# Replacements in an antibody Fv against a DUF2087 protein

The target is a DUF2087 domain-containing protein from Priestia. The site covered by the antibody spans helices and loops, where hydrophobic side chains lie among many charged ones.

Target sequence: MYIDKYQISEEEIKKVLNIYFKEERLIQIPKKEKKRVIILLYISRKFQKNTYYTEKEVNEILKDVFEDFVMIRRYLIDYKFLNRNKEGTKYRVVNI

Starting Fv: VH: QVQLQESGPGLVKPSETLSLTCTVSGFSVSSGNWHWVRQAPGKGLEWLGVIKKSGIAYYNTPFTSRLTISVDTSKNQFSLKLSSVTAADTAVYYCARAREEAFQHWGQGTLVTVSS VL: EIVLTQSPDFQSVTPKEKVTITCRASQLVGFMLHWYQQKPDQSPKLLIKHADELESGIPSRFSGSGSGTDFTLTINSLEAEDAATYYCQQTMFFPWTFGQGTKLEIK

A model of the two together, with the target as the first chain:
């Protein structure tokens, strides 16, 4: 996992979340990867473990987080916080 | 100020469906994440599930086949239906609103007894 | 499922003394750990959110600390009205879970 390569303290996580989130909405995507990994970890918690979602359901969950929810969905896949099947019809959170 | 009030029958027969409604005042039900929590007599708190403002519901594992949480925006209410109840479902049921994942607002609670 | 274990289950305490209640999580929950007070026949009341953030309107004698798996609720000078059951709750992962509770009584 990308989170494992950054020696991140809980205090640092809380600081980043306080800067980049307002009322549970992301105000901007961080430019630095370390901070981006932190916000993606915390966004991934909006999905229940051992549950499959359609792309529409994923989009509806992420729509409440950020205006460009497609970009967030792509980041979650690319950083391996979400998995999808090869057809793109089923999504699930990666068990950590 | 956000206020929550549970309502519904206090007595339900075994094998039937427990049905409760939470009336929301001072806030739009379409804009929040709405939870049900229960507490069996003399026991601790048990999280049952949530309906998110997206309309997607998540349920605690033991309840996935029996529990439905839904929203009625015209009445500014959300509801719980728990099917096939047994005596183990006797509890005080609370509705709650989470803000920043903490339950800042709770209903008063309503006791539901499952008995013949 | 993340299990939260509180300690102690029960404590009888003299007014004005310091009280410490602990909560240990079976997995890392970061700072997504909250504390509630419940008096008999009442709804739970939020005291501390996010491990250490005092909720508005809660007396400053209450404080929270910890992160990861080990958390503490402290009542610095116990008042008679603090007799209640206290619960920790994690919200790091679904399903959300509560600790078993700690009952405080006044001697």
């Amino acid at each position: 996992m990308y989170i494992d390569k950054y020696q991140i303290s809980e205090e640092e996580i809380k600081k980043v979340l306080n800067i980049y989130f307002k009322e549970e909405r992301l105000i901007q995507i961080p430019k630095k990867e370390k901070k981006r990994v932190i916000i993606l970890l915390y966004i991934s918690r909006k999905f229940q473990k051992n549950t499959y979602y359609t792309e529409k359901e994923v989009n509806e969950i992420l729509k409440d987080v950020f205006e460009d929810f497609v970009m967030i969905r792509r980041y979650l896949i690319d950083y391996k916080f979400l998995n999808r099947n090869k057809e793109g019809t089923k999504y699930r959170v990666v068990n950590i | 100020q956000v206020q929550l009030q549970e309502s519904g029958p206090g007595l339900v027969k075994p094998s039937e469906t427990l049905s409760l409604t939470c009336t929301v005042s001072g806030f739009s039900v379409s804009s929040g994440n709405w939870h049900w929590v229960r507490q069996a007599p003399g026991k601790g708190l048990e999280w049952l599930g949530v309906i998110k403002k997206s309309g997607i519901a998540y349920y605690n594992t033991p309840f996935t086949s029996r529990l439905t949480i839904s929203v009625d925006t015209s009445k500014n209410q959300f509801s719980l239906k728990l099917s096939s109840v047994t005596a183990a479902d006797t509890a005080v049921y609370y509705c709650a609103r989470a803000r920043e994942e903490a339950f800042q607002h709770w209903g008063q609670g309503t006791l539901v007894t499952v008995s013949s | 499922e993340i299990v939260l274990t509180q300690s102690p289950d029960f404590q009888s305490v003299t007014p004005k003394e310091k009280v410490t209640i602990t909560c240990r999580a079976s997995q890392l929950v970061g700072f997504m750990l909250h504390w509630y007070q419940q008096k008999p026949d009442q709804s739970p009341k939020l005291l501390i959110k996010h491990a250490d953030e005092l909720e508005s309107g809660i007396p400053s004698r209450f404080s929270g600390s910890g992160s990861g798996t080990d958390f503490t609720l402290t009542i610095n000078s116990l008042e008679a009205e603090d007799a209640a059951t206290y619960y920790c709750q994690q919200t790091m992962f679904f399903p959300w879970t509560f600790g078993q509770g700690t009952k405080l009584e006044i001697k």

HC and LC mark the antibody's heavy and light chains, and residues without either label belong to the target. Numbering is sequential along each chain and follows no antibody scheme. All structures and effects here come from computation, not from experiment.

In the starting model, HC CDR-H2 lies against target K46, Q48, Y53 and the helix from E57 to D64, while HC CDR-H3 reaches E23, E24 and R45. The LC loops cover I13, K14 and L17, along with Y42, R45, Q48 and K49. Each step makes one replacement in the parent sequence, meaning the best design so far, and is compared with it.

## Step 1: HC I56->D

Q: What's the likely effect of HC I56->D?

A: Likely a large loss in binding. HC I56, in CDR-H2, rests against target E57 and I61, whereas the aspartate variant cannot be placed reliably. A short acidic side chain probably covers I61 poorly and is repelled by E57 and E60. The parent sequence keeps isoleucine.

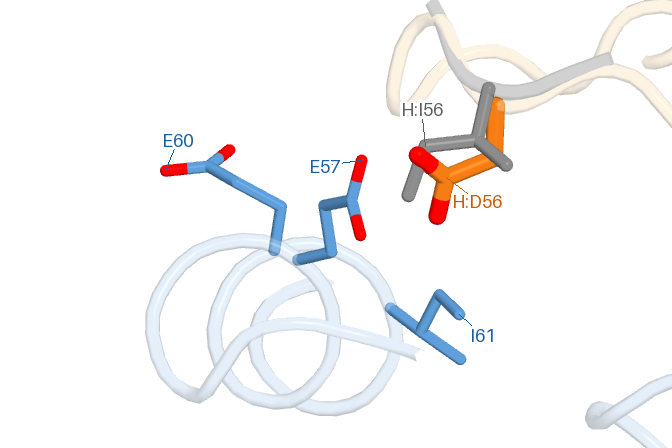
HC I56->D laid onto the parent's pose near target E57, E60 and I61, with the old side chain gray, the new one orange and target residues blue. Dashes in these pictures mark polar contacts in a single prediction; the description keeps to bonds found in a majority of the models.

## Step 2: LC M92->R

Q: Is LC M92->R predicted to bring stronger binding than the parent sequence has?

A: No, predicted binding weakens sharply. LC M92, in CDR-L3, lies against target Y42 and R45. The arginine variant gives no trustworthy pose, but putting a positive charge beside R45 is a plausible cause. Methionine stays.

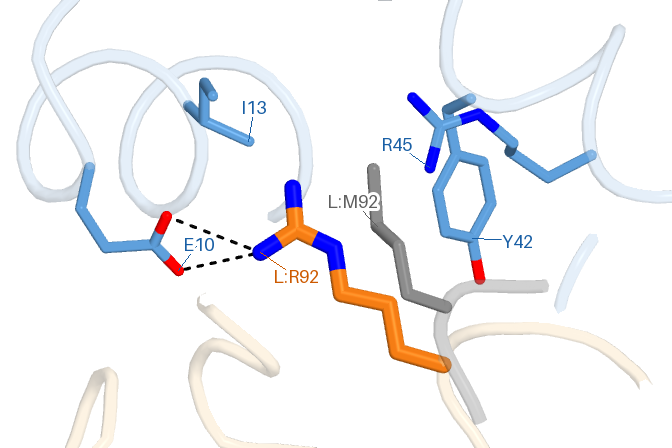
LC M92->R with target E10, I13, Y42 and R45.

## Step 3: LC G30->L

Q: Tighter or looser binding after LC G30->L?

A: Much tighter, by prediction. LC G30, in CDR-L1, only grazes target E10 and Y42, while leucine settles against E10. Hydrogen bonds appear between HC K52 and the K46 backbone and between the LC G68 backbone and E10. Meanwhile HC Y59 loses its backbone bond to Q48, and packing fades between LC F31 and Y42 and between LC E53 and K14. Leucine probably fills space that glycine leaves empty, and it joins the parent sequence.

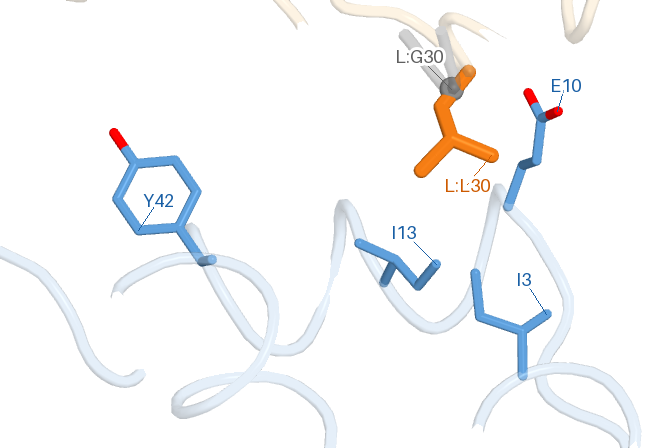
LC G30->L with target I3, E10, I13 and Y42.

## Step 4: HC R99->Y

Q: What is HC R99->Y likely to do?

A: Likely a loss in binding. HC R99, in CDR-H3, forms a salt bridge with target E23 in the starting model but only brushes it in the current parent, as does tyrosine. These contacts explain little, though losing a positive charge near E23 may matter. Arginine is retained.

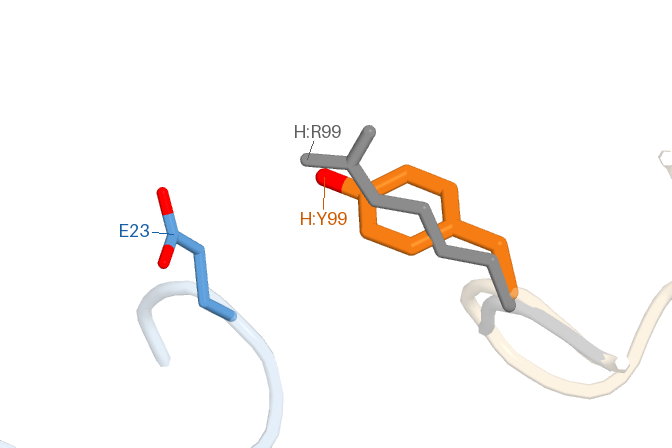
HC R99->Y with target E23.

## Step 5: HC Y58->V

Q: Does HC Y58->V strengthen predicted binding?

A: No; predicted binding roughly matches that of the parent sequence. HC Y58, in CDR-H2, touches target F47, Q48 and Y53 and hydrogen bonds to Y53 and the K46 backbone. Valine keeps only the Q48 contact, while the HC E101 backbone gains a bond to E24. The tyrosine's hydrogen bonds thus seem dispensable here, but valine is not carried forward.

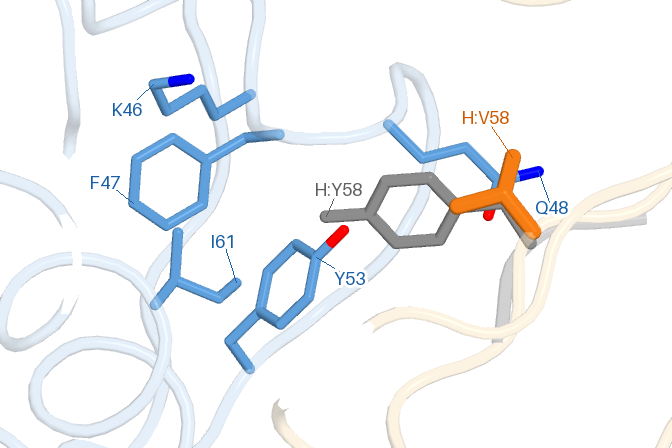
HC Y58->V with target K46, F47, Q48, Y53 and I61.

## Step 6: HC E101->D

Q: Is binding tighter or looser with HC E101->D?

A: Looser, in the model. HC E101, in CDR-H3, forms a salt bridge with target R45. Aspartate preserves the bridge but also sits close to the acidic E24, so the shorter side chain may pay for the same pairing with added repulsion. Glutamate stays.

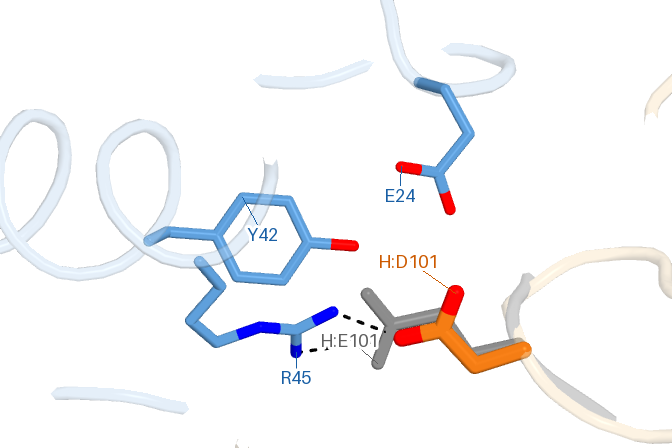
HC E101->D with target E24, Y42 and R45.

## Step 7: HC I56->W

Q: What's the likely effect of HC I56->W?

A: Likely no real change. Tryptophan keeps isoleucine's contacts with target E57 and I61 and adds Y53. Nearby, HC N33 gains a hydrogen bond to E24, and HC K52 trades its bond to the K46 backbone for a salt bridge with E24, while nearing K46's positive charge. HC S54 loses its E60 contact and HC Y58 its bond to Y53. Gains and losses appear to cancel, and the parent sequence is unchanged.

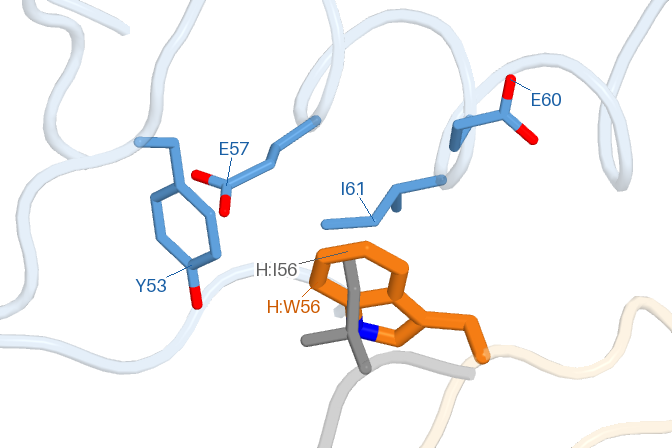
HC I56->W with target Y53, E57, E60 and I61.

## Step 8: HC E100->H

Q: Should we expect stronger binding from HC E100->H?

A: No, binding is expected to weaken. HC E100, in CDR-H3, makes only glancing contact with target E24, and histidine merely skims E23 and E24. The local contacts do not explain the result, although elsewhere HC S54 comes away from E60 and HC I56 from E57. The replacement is dropped.

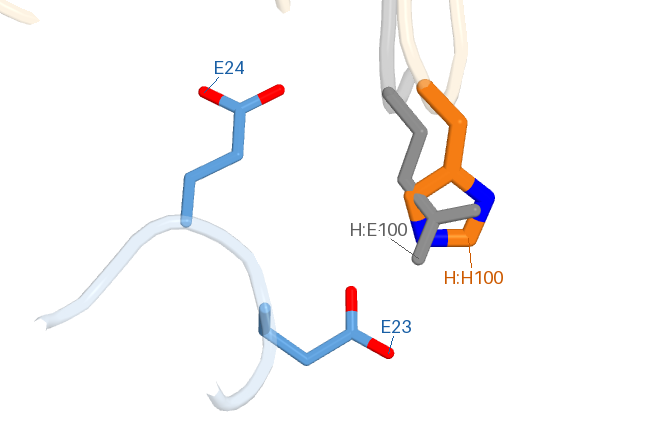
HC E100->H with target E23 and E24.

## Step 9: LC E53->V

Q: Tighter or looser binding after LC E53->V?

A: Neither, really, as modelled. In the parent sequence, LC E53 of CDR-L2 hardly reaches target K14, and the same is true of valine. Such a peripheral position seems to depend little on its charge. Glutamate remains.

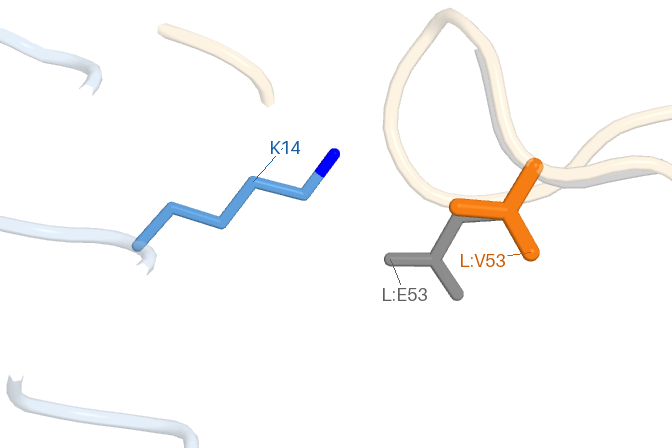
LC E53->V with target K14.

## Step 10: LC F31->T

Q: What effect is LC F31->T likely to have?

A: Likely a severe loss in binding. The ring of LC F31, in CDR-L1, lies on target K14 and L17, and with threonine no dependable pose emerges. A small polar side chain probably cannot cover L17 and the hydrocarbon stem of K14 as the ring does. Phenylalanine is kept.

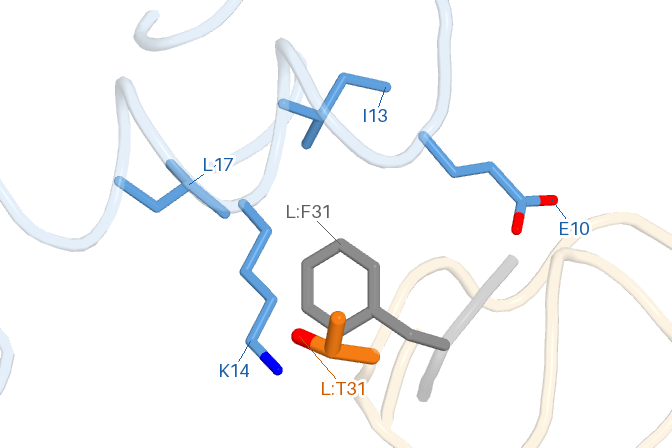
LC F31->T with target E10, I13, K14 and L17.

## Step 11: HC I56->N

Q: Does HC I56->N give stronger computed binding than the parent sequence?

A: No, computed binding is far weaker. Asparagine exchanges the packing against target E57 and I61 for a hydrogen bond to the E60 backbone. HC K52 and HC Y58 lose their bonds to K46 and Y53 respectively, and HC S54 shifts from E60 to D64. With aspartate also poor and tryptophan tolerated, this position appears to need hydrophobic bulk. Isoleucine stays.

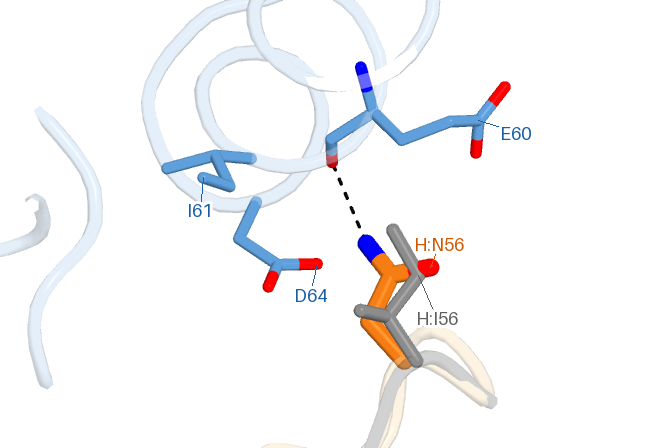
HC I56->N, with the old binder laid onto the new pose, near target E60, I61 and D64.

## Step 12: LC F94->Y

Q: Does LC F94->Y tighten or loosen binding?

A: It is predicted to tighten it. LC F94, in CDR-L3, sits loosely beside target R45 through Q48. Tyrosine presses against K46 and Q48, and LC L30 gains contact with I3. The added hydroxyl shows no hydrogen bond, so a closer fit to this polar surface is the likelier reason. LC Y94 enters the parent sequence alongside LC L30.

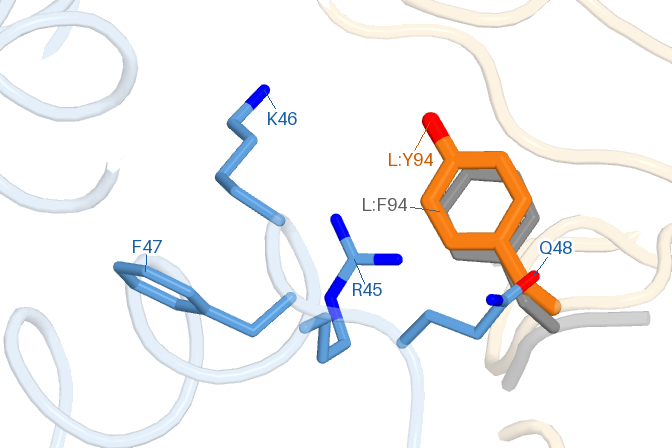
LC F94->Y with target R45, K46, F47 and Q48.

## Step 13: LC M32->E

Q: What's the likely effect of LC M32->E?

A: Likely a large loss in binding. LC M32, in CDR-L1, nestles against target Y42 and R45, and the glutamate variant has no convincing placement. Although glutamate could in principle pair with R45, burying a charge beside Y42 probably costs more than it returns. Methionine is retained.

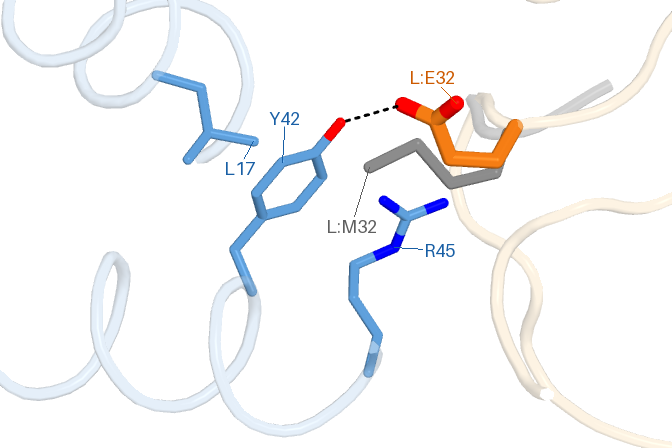
LC M32->E with target L17, Y42 and R45.

## Step 14: HC S54->H

Q: Is stronger binding predicted for HC S54->H?

A: No; the prediction is about level with the parent sequence. HC S54, in CDR-H2, touches target E60. Histidine keeps that contact and hydrogen bonds to E60 and D64, but a salt bridge between HC E101 and K46 disappears. Exposed hydrogen bonds may add little because water competes for them. Serine stays.

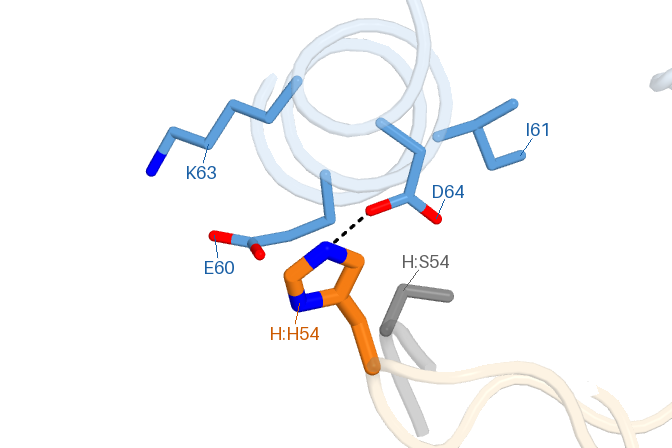
HC S54->H with target E60, I61, K63 and D64.

## Step 15: LC L28->D

Q: Tighter or looser binding after LC L28->D?

A: Looser, as computed. LC L28, in CDR-L1, lies just within reach of target I3 and E10. Aspartate puts a negative charge close to E10, while LC L30 loses contact with I3 and HC E101 its bridge to K46. Repulsion from E10 is a reasonable explanation, and leucine is kept.

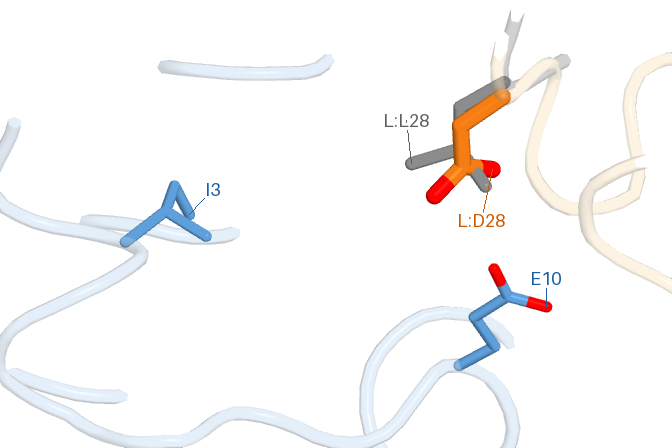
LC L28->D with target I3 and E10.

## Step 16: LC M92->K

Q: What is the likely result of LC M92->K?

A: Likely a steep loss in binding. Like methionine in this parent, lysine lies against target R45 and bonds to it through the backbone. Elsewhere, HC K52 and HC E101 lose their polar links to K46, and HC E100 its packing with E24. Since lysine and arginine both fare badly here, positive charge beside R45 is the probable cause. The parent sequence stands.

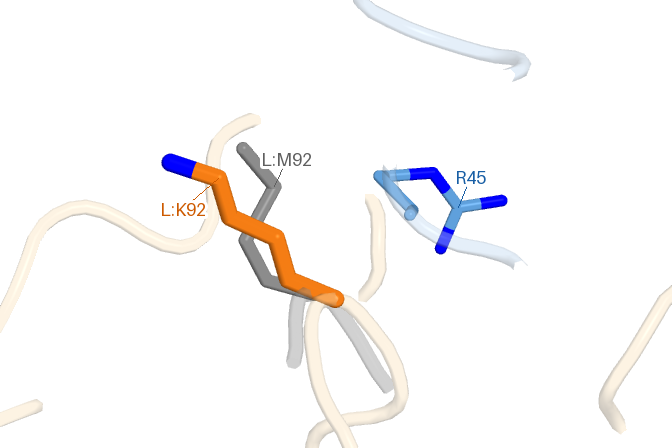
LC M92->K with target R45.

## Step 17: HC K52->L

Q: Does HC K52->L bring stronger modelled binding than that of the parent sequence?

A: Yes, modelled binding strengthens. HC K52, in CDR-H2, hydrogen bonds to the backbone of target K46, whereas leucine only grazes I61. LC L28 gains contact with M1, while HC E101 loses its bridge to K46 and LC L30 its contact with I3. The contacts do not readily explain the gain; removing a positive charge near K46 may help. HC L52 is carried forward.

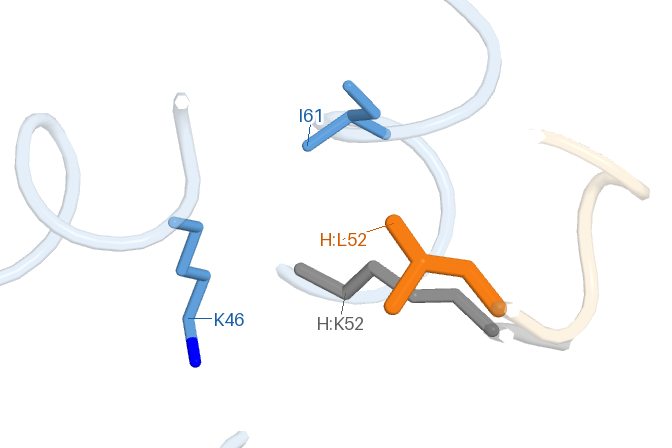
HC K52->L with target K46 and I61.

## Step 18: HC Y58->N

Q: Is binding tighter or looser with HC Y58->N?

A: Looser, by prediction. Asparagine still touches target Q48 and hydrogen bonds to Y53, but gives up the packing against Y53 and the bond to the K46 backbone. LC F93 also leaves K49, although HC Y59 regains its backbone bond to Q48 and HC E100 moves clear of E23. Valine's tolerance in an earlier parent suggests that nonpolar surface matters more here than hydrogen bonding. Tyrosine stays.

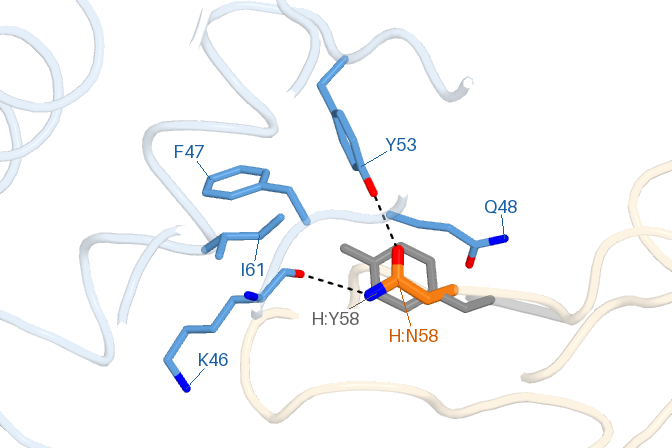
HC Y58->N with target K46, F47, Q48, Y53 and I61.

## The design with LC G30->L, LC F94->Y and HC K52->L

The best design of the series carries these three replacements. It is predicted to bind far better than the starting Fv, and its interface is modelled with confidence.

Final Fv: VH: QVQLQESGPGLVKPSETLSLTCTVSGFSVSSGNWHWVRQAPGKGLEWLGVILKSGIAYYNTPFTSRLTISVDTSKNQFSLKLSSVTAADTAVYYCARAREEAFQHWGQGTLVTVSS VL: EIVLTQSPDFQSVTPKEKVTITCRASQLVLFMLHWYQQKPDQSPKLLIKHADELESGIPSRFSGSGSGTDFTLTINSLEAEDAATYYCQQTMFYPWTFGQGTKLEIK

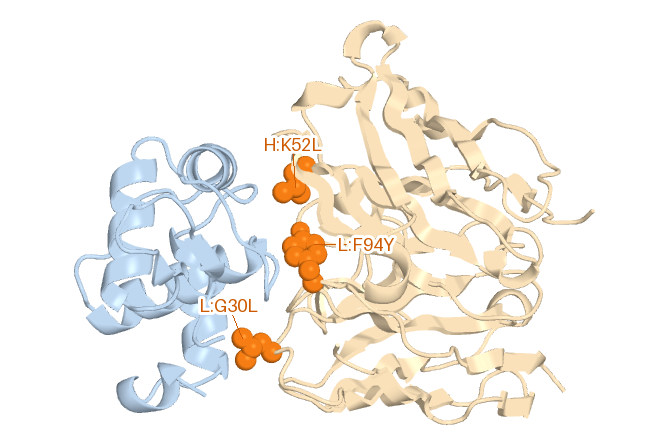
The whole final complex, with the target pale blue, the binder pale orange and the side chains from LC G30->L, LC F94->Y and HC K52->L as orange spheres.

## What this target wants from a binder

The predictions favor hydrophobic side chains laid against the target's helices, including the stems of its charged residues. The interface appears to rest on LC F31 against I13, K14 and L17, on LC M32 and LC M92 around Y42 and R45, and on HC I56 against E57 and I61, where tryptophan also serves. They also favor leucine over glycine at LC 30, tyrosine over phenylalanine at LC 94, leucine over lysine at HC 52, and some nonpolar surface at HC 58.

In HC CDR-H3, the preference is for the existing charges: HC R99 near E23, glutamate at HC 100, and the full length of HC E101 to pair with R45. HC 54 and LC 53 each tolerate the one alternative tried.

The predictions argue against positive charge at LC 92, negative charge at LC 28, LC 32 or HC 56, and small polar side chains at LC 31, HC 56 or HC 58. On this surface, they favor preserving hydrophobic packing over trading it for a hydrogen bond.